Researcher: The target is a PqqD family protein from a Verrucomicrobiota bacterium, possibly just one domain of it, and the binder is a nanobody.

Target sequence: MTMDSIVVAGNDQVTTDLDGETIGLQMANGIYFNLNPVGTSVWKLIQEPRKVRRIYEELINEYTVQPEVCERDLLALLQQLAEAQLVIVES

Starting nanobody: QVQLVESGGGLVQAGGSLRLSCAASGSTSGIEEMGWYRQAPGKERELVAAILVSGLLTYYADSVKGRFTISRDNAKNTVYLQMNSLKPEDTAVYYCAAWDRDTLRDYWGQGTQVTVSS

Predicted starting complex, target first:
């Protein structure tokens, strides 16, 4: 997973919005997951294929966060979502 | 090296609650994820719950959904597992785990016994 990767949400989960957070179930592995408000913003952006760098740029513009922290935490989030089969890495 | 110390296990009646704690010490700046796993006698170790250090993502095994909550203390390298509505099936040794992005290693605690009597 790099800043030049293209990512999109997978097709095998059910999600709902609850008070600005995302609650979901990945149906293939039975994992329940929760995304906080920032994680939910990322999740919404990847409902269509999106370059990681573009997601990063949206987050930097929207939230008060240090650039290096944002990059690290975004890559960590996307990597874990991909490992849980919630995200597909297309390139 | 990362050291993980669990506490809070014990004996409790079905329907009761316990809160587990796991304190991380040592070279903790690379820790990216912390979580709880459990192993019952004769069974494989299984995921219970995990949390990204960033707080962005939290996830749980289906068997504990709605009963267990993982959280992290922002001021400390400590994660908690609040265990409510405990069932005899929750009886296991509970292990804290941490994944370090810099060393690419998983670190494990010694485990704490949780026993739920009917």

Where does it sit?

Modeller: Against a target strand running through Y32, F33, N34 and L35, and the neighbouring helical surface, including V38, D73, L77 and L81. The nanobody mostly uses CDR2 and the adjoining framework, numbered here sequentially rather than by an antibody scheme. All structures and binding outcomes are computed, not measured.

Researcher: The first round is L56T. This CDR2 leucine packs against the target's V38, D73 and L77, and shares a backbone hydrogen bond with N36. Is binding predicted to drop?

Modeller: Yes, steeply, and no reliable pose emerges. Threonine is shorter and more polar, so it probably cannot fill the space between V38 and L77.

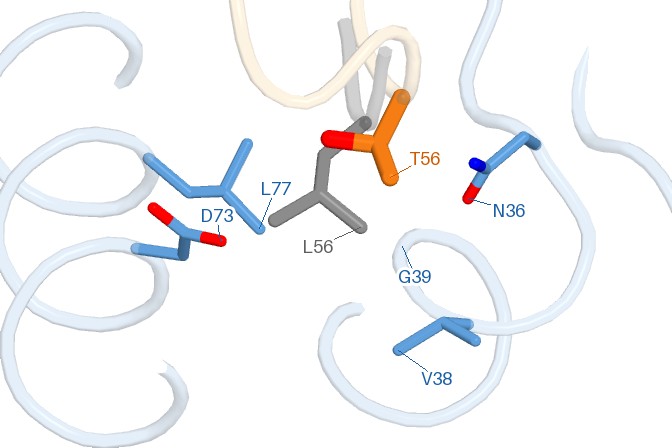
L56T is overlaid on the earlier pose near target N36, V38, D73 and L77, with the old side chain gray, the new one orange and target residues blue. In every panel, a dashed line is a polar contact in that particular model; the text follows the consensus of the predictions, so the two can differ.

Researcher: Next come G55R and L57T, both in CDR2. G55 hydrogen-bonds through its backbone to target N36, and L57 lies against F33, L35, L77 and L81. If I introduce both, does binding go down?

Modeller: It is predicted to fall sharply, with no trustworthy placement. Threonine would cover less of that hydrophobic patch, and arginine may crowd the turn, but I can't separate their effects.

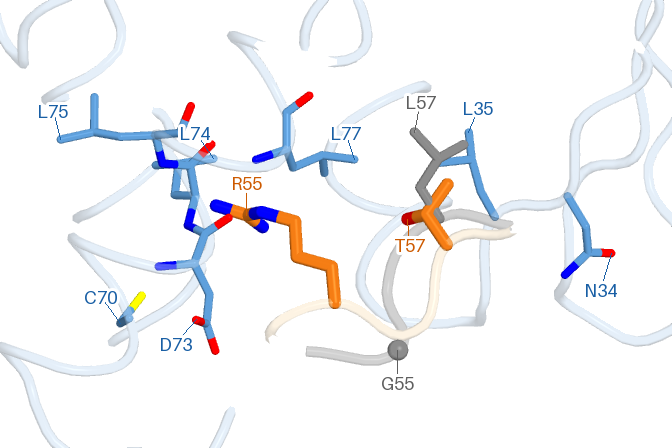
G55R and L57T are overlaid on the earlier pose near target N34, L35, D73 and L77.

Researcher: Take G55Y with L56E, changing both residues that bond to target N36, including the leucine against V38 and L77. Is that worth synthesizing for tighter binding?

Modeller: No, predicted binding is far worse and the pose is uncertain. Glutamate would bring a negative charge into a greasy spot beside the target's acidic D73, while tyrosine adds bulk where there was none. Either could be responsible.

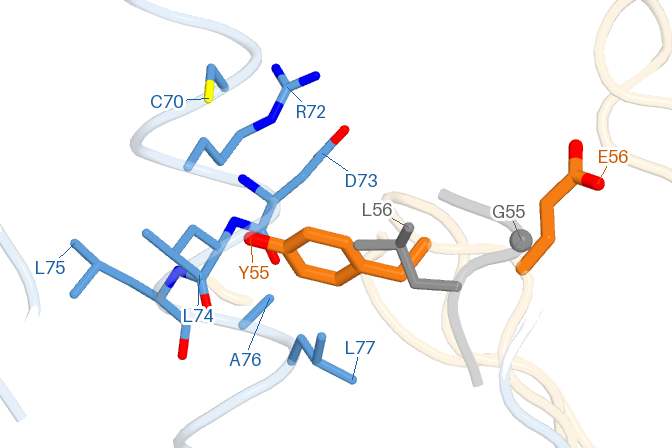
G55Y and L56E are overlaid on the earlier pose near target R72, D73, A76 and L77.

Researcher: L52, early in CDR2, rests on target L77. Does L52P disrupt association?

Modeller: Severely, in the prediction, leaving no dependable complex. Proline shortens the hydrophobic side chain and constrains the backbone, which may distort the loop.

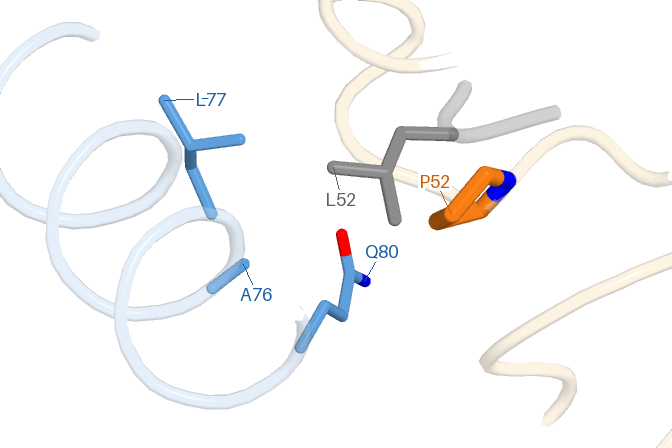
L52P is shown with target A76, L77 and Q80.

Researcher: T58 in CDR2 pairs backbone to backbone with target N34. What happens to affinity with T58D?

Modeller: Predicted affinity holds about steady, so the starting design remains the incumbent. Aspartate keeps the backbone bond and adds another hydrogen bond to N34. That addition may bring little because water competes for the same polar groups.

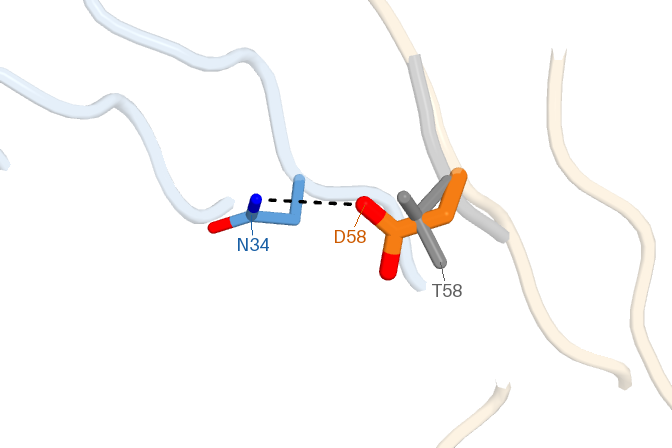
T58D is shown beside target N34.

Researcher: Y59, the next CDR2 residue, packs against target I31 and F33. Would you keep Y59F or drop it?

Modeller: Keep it; predicted binding improves, and this becomes the incumbent. Phenylalanine retains both contacts and also touches A84. Without the hydroxyl, the ring probably settles more comfortably among these nonpolar side chains.

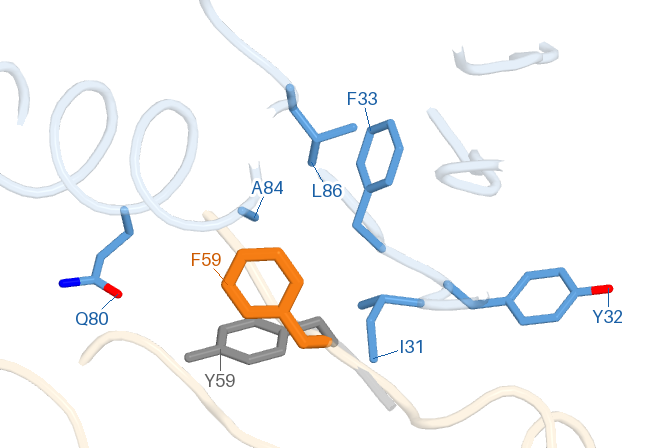
Y59F is shown with target I31, F33 and A84 among its neighbours.

Researcher: Assume T58S and L104R are added. T58 has its backbone bond to target N34, while L104 in CDR3 makes no consistent target contact. Is binding predicted to drop?

Modeller: No, it is predicted to rise, and both mutations join Y59F in the incumbent. S58 keeps the same bond and R104 also lacks a lasting contact. The contacts don't explain the gain, and neither mutation can be credited alone.

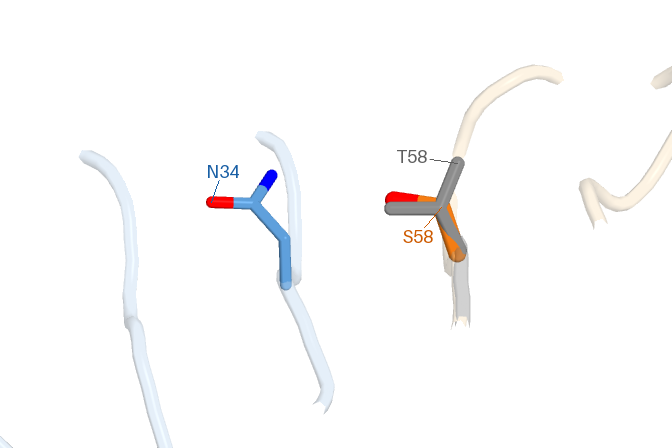
T58S is shown beside target N34.

Researcher: Now E32N and S58I. E32 in CDR1 touches target A76, and S58 pairs with N34. Does binding go down?

Modeller: Yes, the predicted loss is large. I58 keeps the backbone bond, but the new N32 only grazes A76. The nanobody's R101 leaves target R72, and its E33 gains a hydrogen bond to Q80. That suggests a shift along the helix, which either mutation might cause.

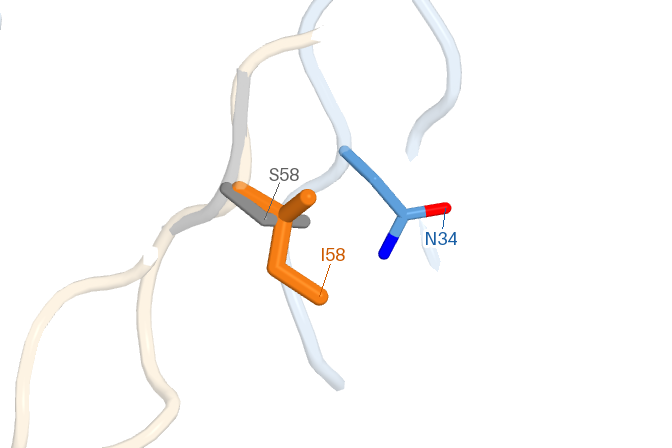
S58I is shown beside target N34.

Researcher: Consider L52P with R101Y. In the incumbent, L52 contacts target L77 and Q80, and R101 in CDR3 lies against R72 despite their like charges. Is this pair worth making?

Modeller: No, it is expected to bind worse. P52 keeps Q80 but loses L77, and Y101 just brushes E83. Although L56 now packs against N36, the nanobody loses the contacts of E32 with A76 and S54 with D73, plus G55's bond to N36. The loop seems to sit differently, consistent with the earlier proline result, though both mutations may contribute.

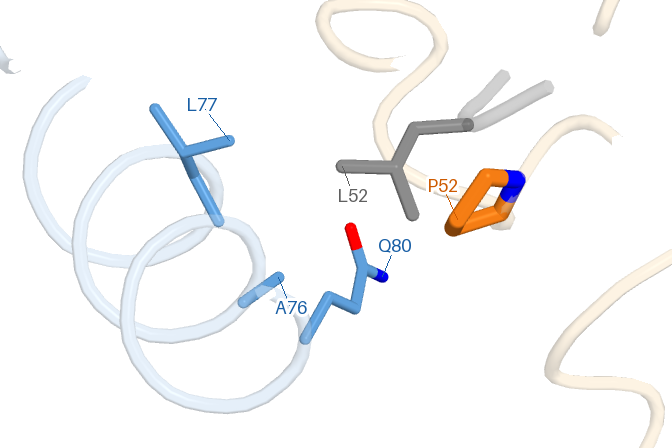
L52P is shown with target A76, L77 and Q80.

Researcher: Then try R101Y alone, replacing the arginine beside target R72. Does it disrupt association?

Modeller: Yes, predicted association weakens. Tyrosine leaves R72 and packs against Q80. Removing a like-charge pair sounds helpful, but arginines can stack, and that packing may be worth more than the repulsion costs.

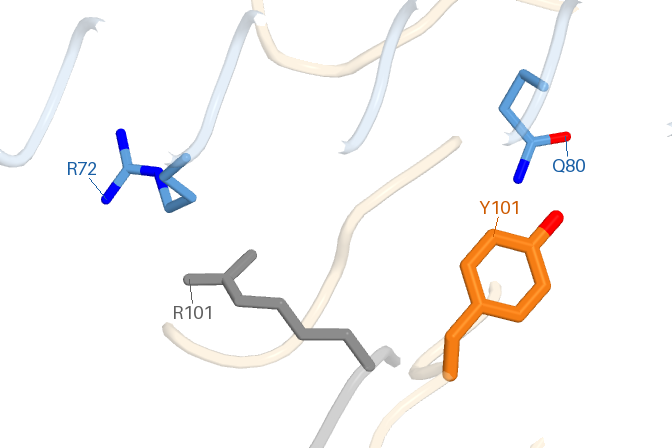
R101Y is shown with target R72 and Q80.

Researcher: L57 covers target F33, L35, L77 and L81, while F59 touches I31, F33 and A84. What happens to affinity with L57F and F59Y together?

Modeller: Predicted affinity is about level, so the incumbent stays. F57 keeps the leucine's contacts and reaches Q80 and L86, while Y59 loses A84. Framework packing on target Y32 also shifts, with Y60 gaining it and D62 losing it. Since phenylalanine was favored at 59, the larger ring at 57 may offset that reversal, but L57F isn't tested alone.

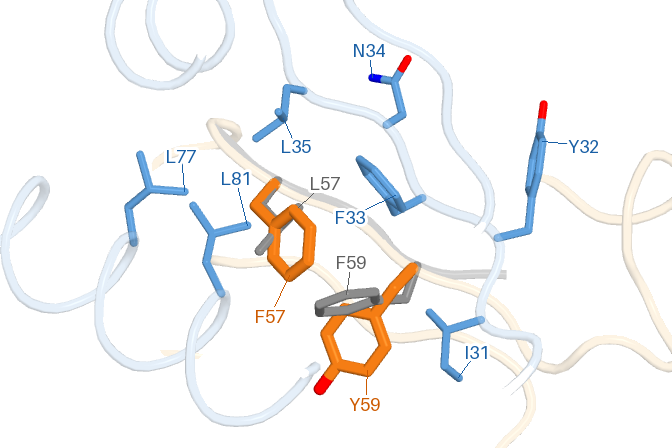
L57F and F59Y are shown with target I31, F33, L35, L77 and L81.

Researcher: S54 in CDR2 sits against target D73, and S58 pairs with N34. Would you keep S54L with S58R?

Modeller: Drop it; predicted binding suffers badly, and no convincing pose remains. Both mutations enlarge a serine, so crowding is plausible, and leucine is a poor partner for an aspartate. Which matters more is unresolved.

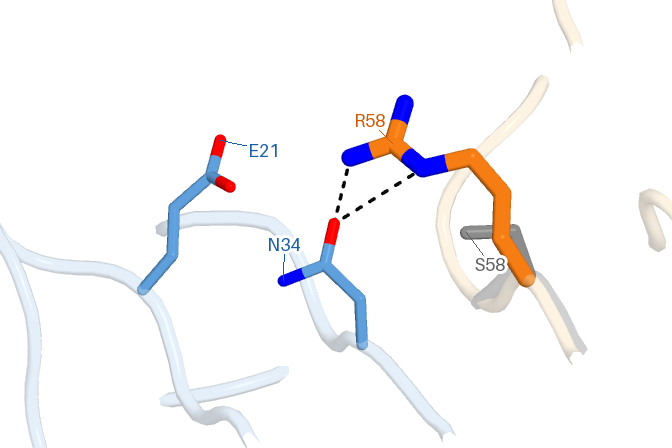
S58R is shown near target E21 and N34.

Researcher: Assume L56K replaces the leucine against target V38, D73 and L77. Is binding predicted to drop?

Modeller: Yes, heavily, and the nanobody can't be placed with confidence. Lysine might have paired with D73, but taken with the threonine result, this suggests the position needs hydrophobic bulk more than a complementary charge.

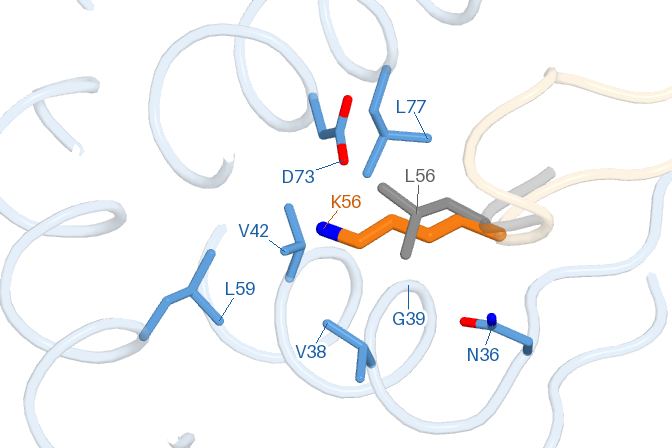
L56K is overlaid on the earlier pose near target N36, V38, D73 and L77.

Researcher: If I introduce L57V and S58T, changing the leucine on target F33, L35, L77 and L81 and the serine paired with N34, does binding go down?

Modeller: Yes, by a lot in the prediction. V57 holds L35 and L77 but loses F33 and L81. T58 keeps the backbone bond, and L52 picks up target A76. Valine's shorter reach is the likelier cause, since earlier designs accommodated threonine at 58, though that reversal may add to the loss.

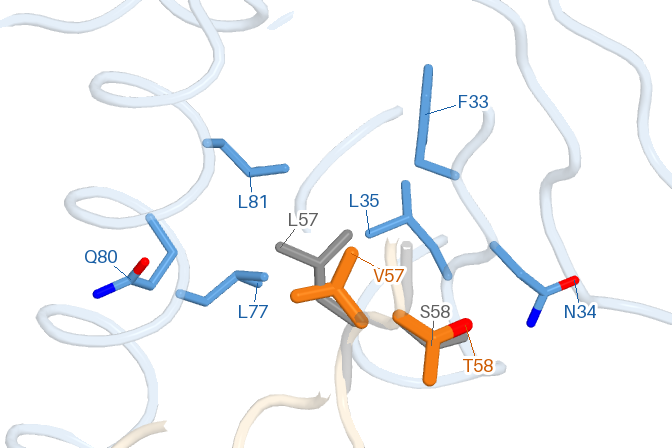
L57V and S58T are shown with target F33, N34, L35, L77 and L81.

Researcher: L56D with L57R changes both leucines that meet target L77, one also touching V38 and the other F33, L35 and L81. Is it worth synthesizing?

Modeller: No, it is expected to bind far worse and yields no credible pose. Burying charges in this largely nonpolar surface would probably cost them their hydration with little in return.

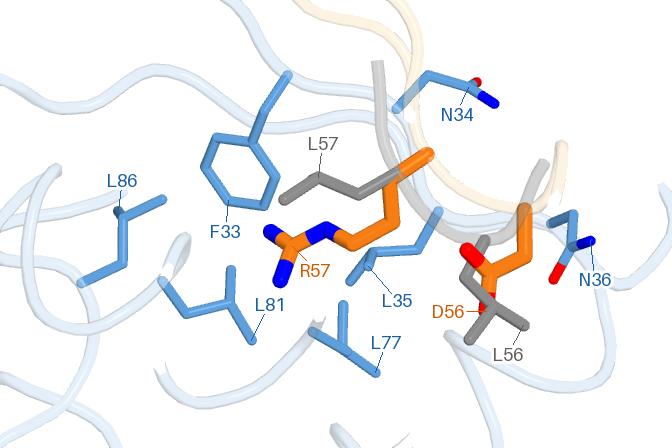
L56D and L57R are overlaid on the earlier pose near target F33, L35, N36, L77 and L81.

Researcher: G55 and S58 make backbone bonds to target N36 and N34 respectively. Does G55S with S58Y disrupt association?

Modeller: Yes, strongly, as modelled. S55 hardly reaches N36, and R101 loses target R72. Y58 keeps its backbone bond and packs against N34, and the nanobody's K65 gains a hydrogen bond there, yet these don't compensate. The turn may need glycine's flexibility, though the tyrosine could also be responsible.

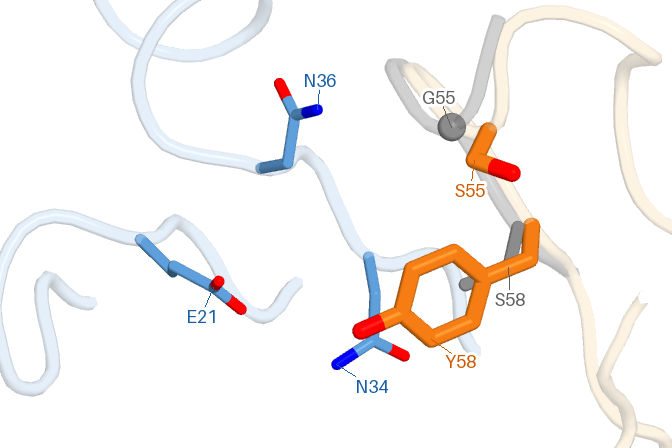
G55S and S58Y are shown near target E21, N34 and N36.

Researcher: Which design comes out best overall?

Modeller: The one carrying T58S, Y59F and L104R. It has a confidently modelled interface and is predicted to bind far better than the start.

Final sequence: QVQLVESGGGLVQAGGSLRLSCAASGSTSGIEEMGWYRQAPGKERELVAAILVSGLLSFYADSVKGRFTISRDNAKNTVYLQMNSLKPEDTAVYYCAAWDRDTRRDYWGQGTQVTVSS

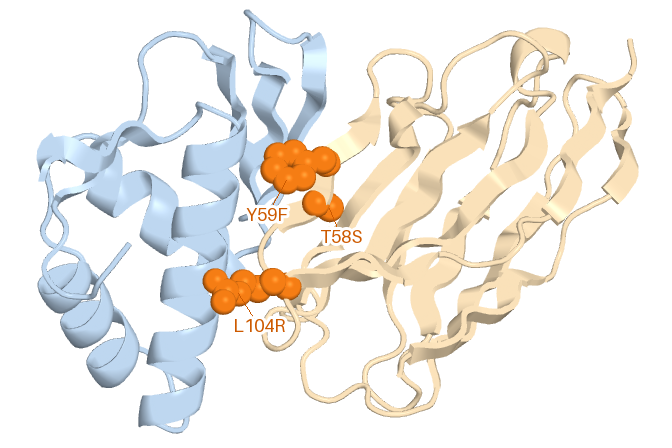
The whole final complex is shown with the target pale blue, the nanobody pale orange and the side chains changed from the start as orange spheres.

Researcher: So what does this target want from a binder?

Modeller: The predictions favor backbone pairing of nanobody residues 56, 58 and 60 with target N36, N34 and Y32, flanked by hydrophobic packing. They favor leucine at 56 against V38 and L77, leucine or perhaps phenylalanine at 57 over F33, L35, L77 and L81, and phenylalanine at 59 against I31, F33 and A84.

They also support retaining L52 on target L77 and R101 beside R72. Serine, threonine and aspartate are accommodated at 58. Larger residues there, and replacements for E32, S54 or G55, fare poorly, but only paired mutations test them. Above all, the predictions argue against proline at 52 and against shorter, polar or charged side chains at 56 and 57.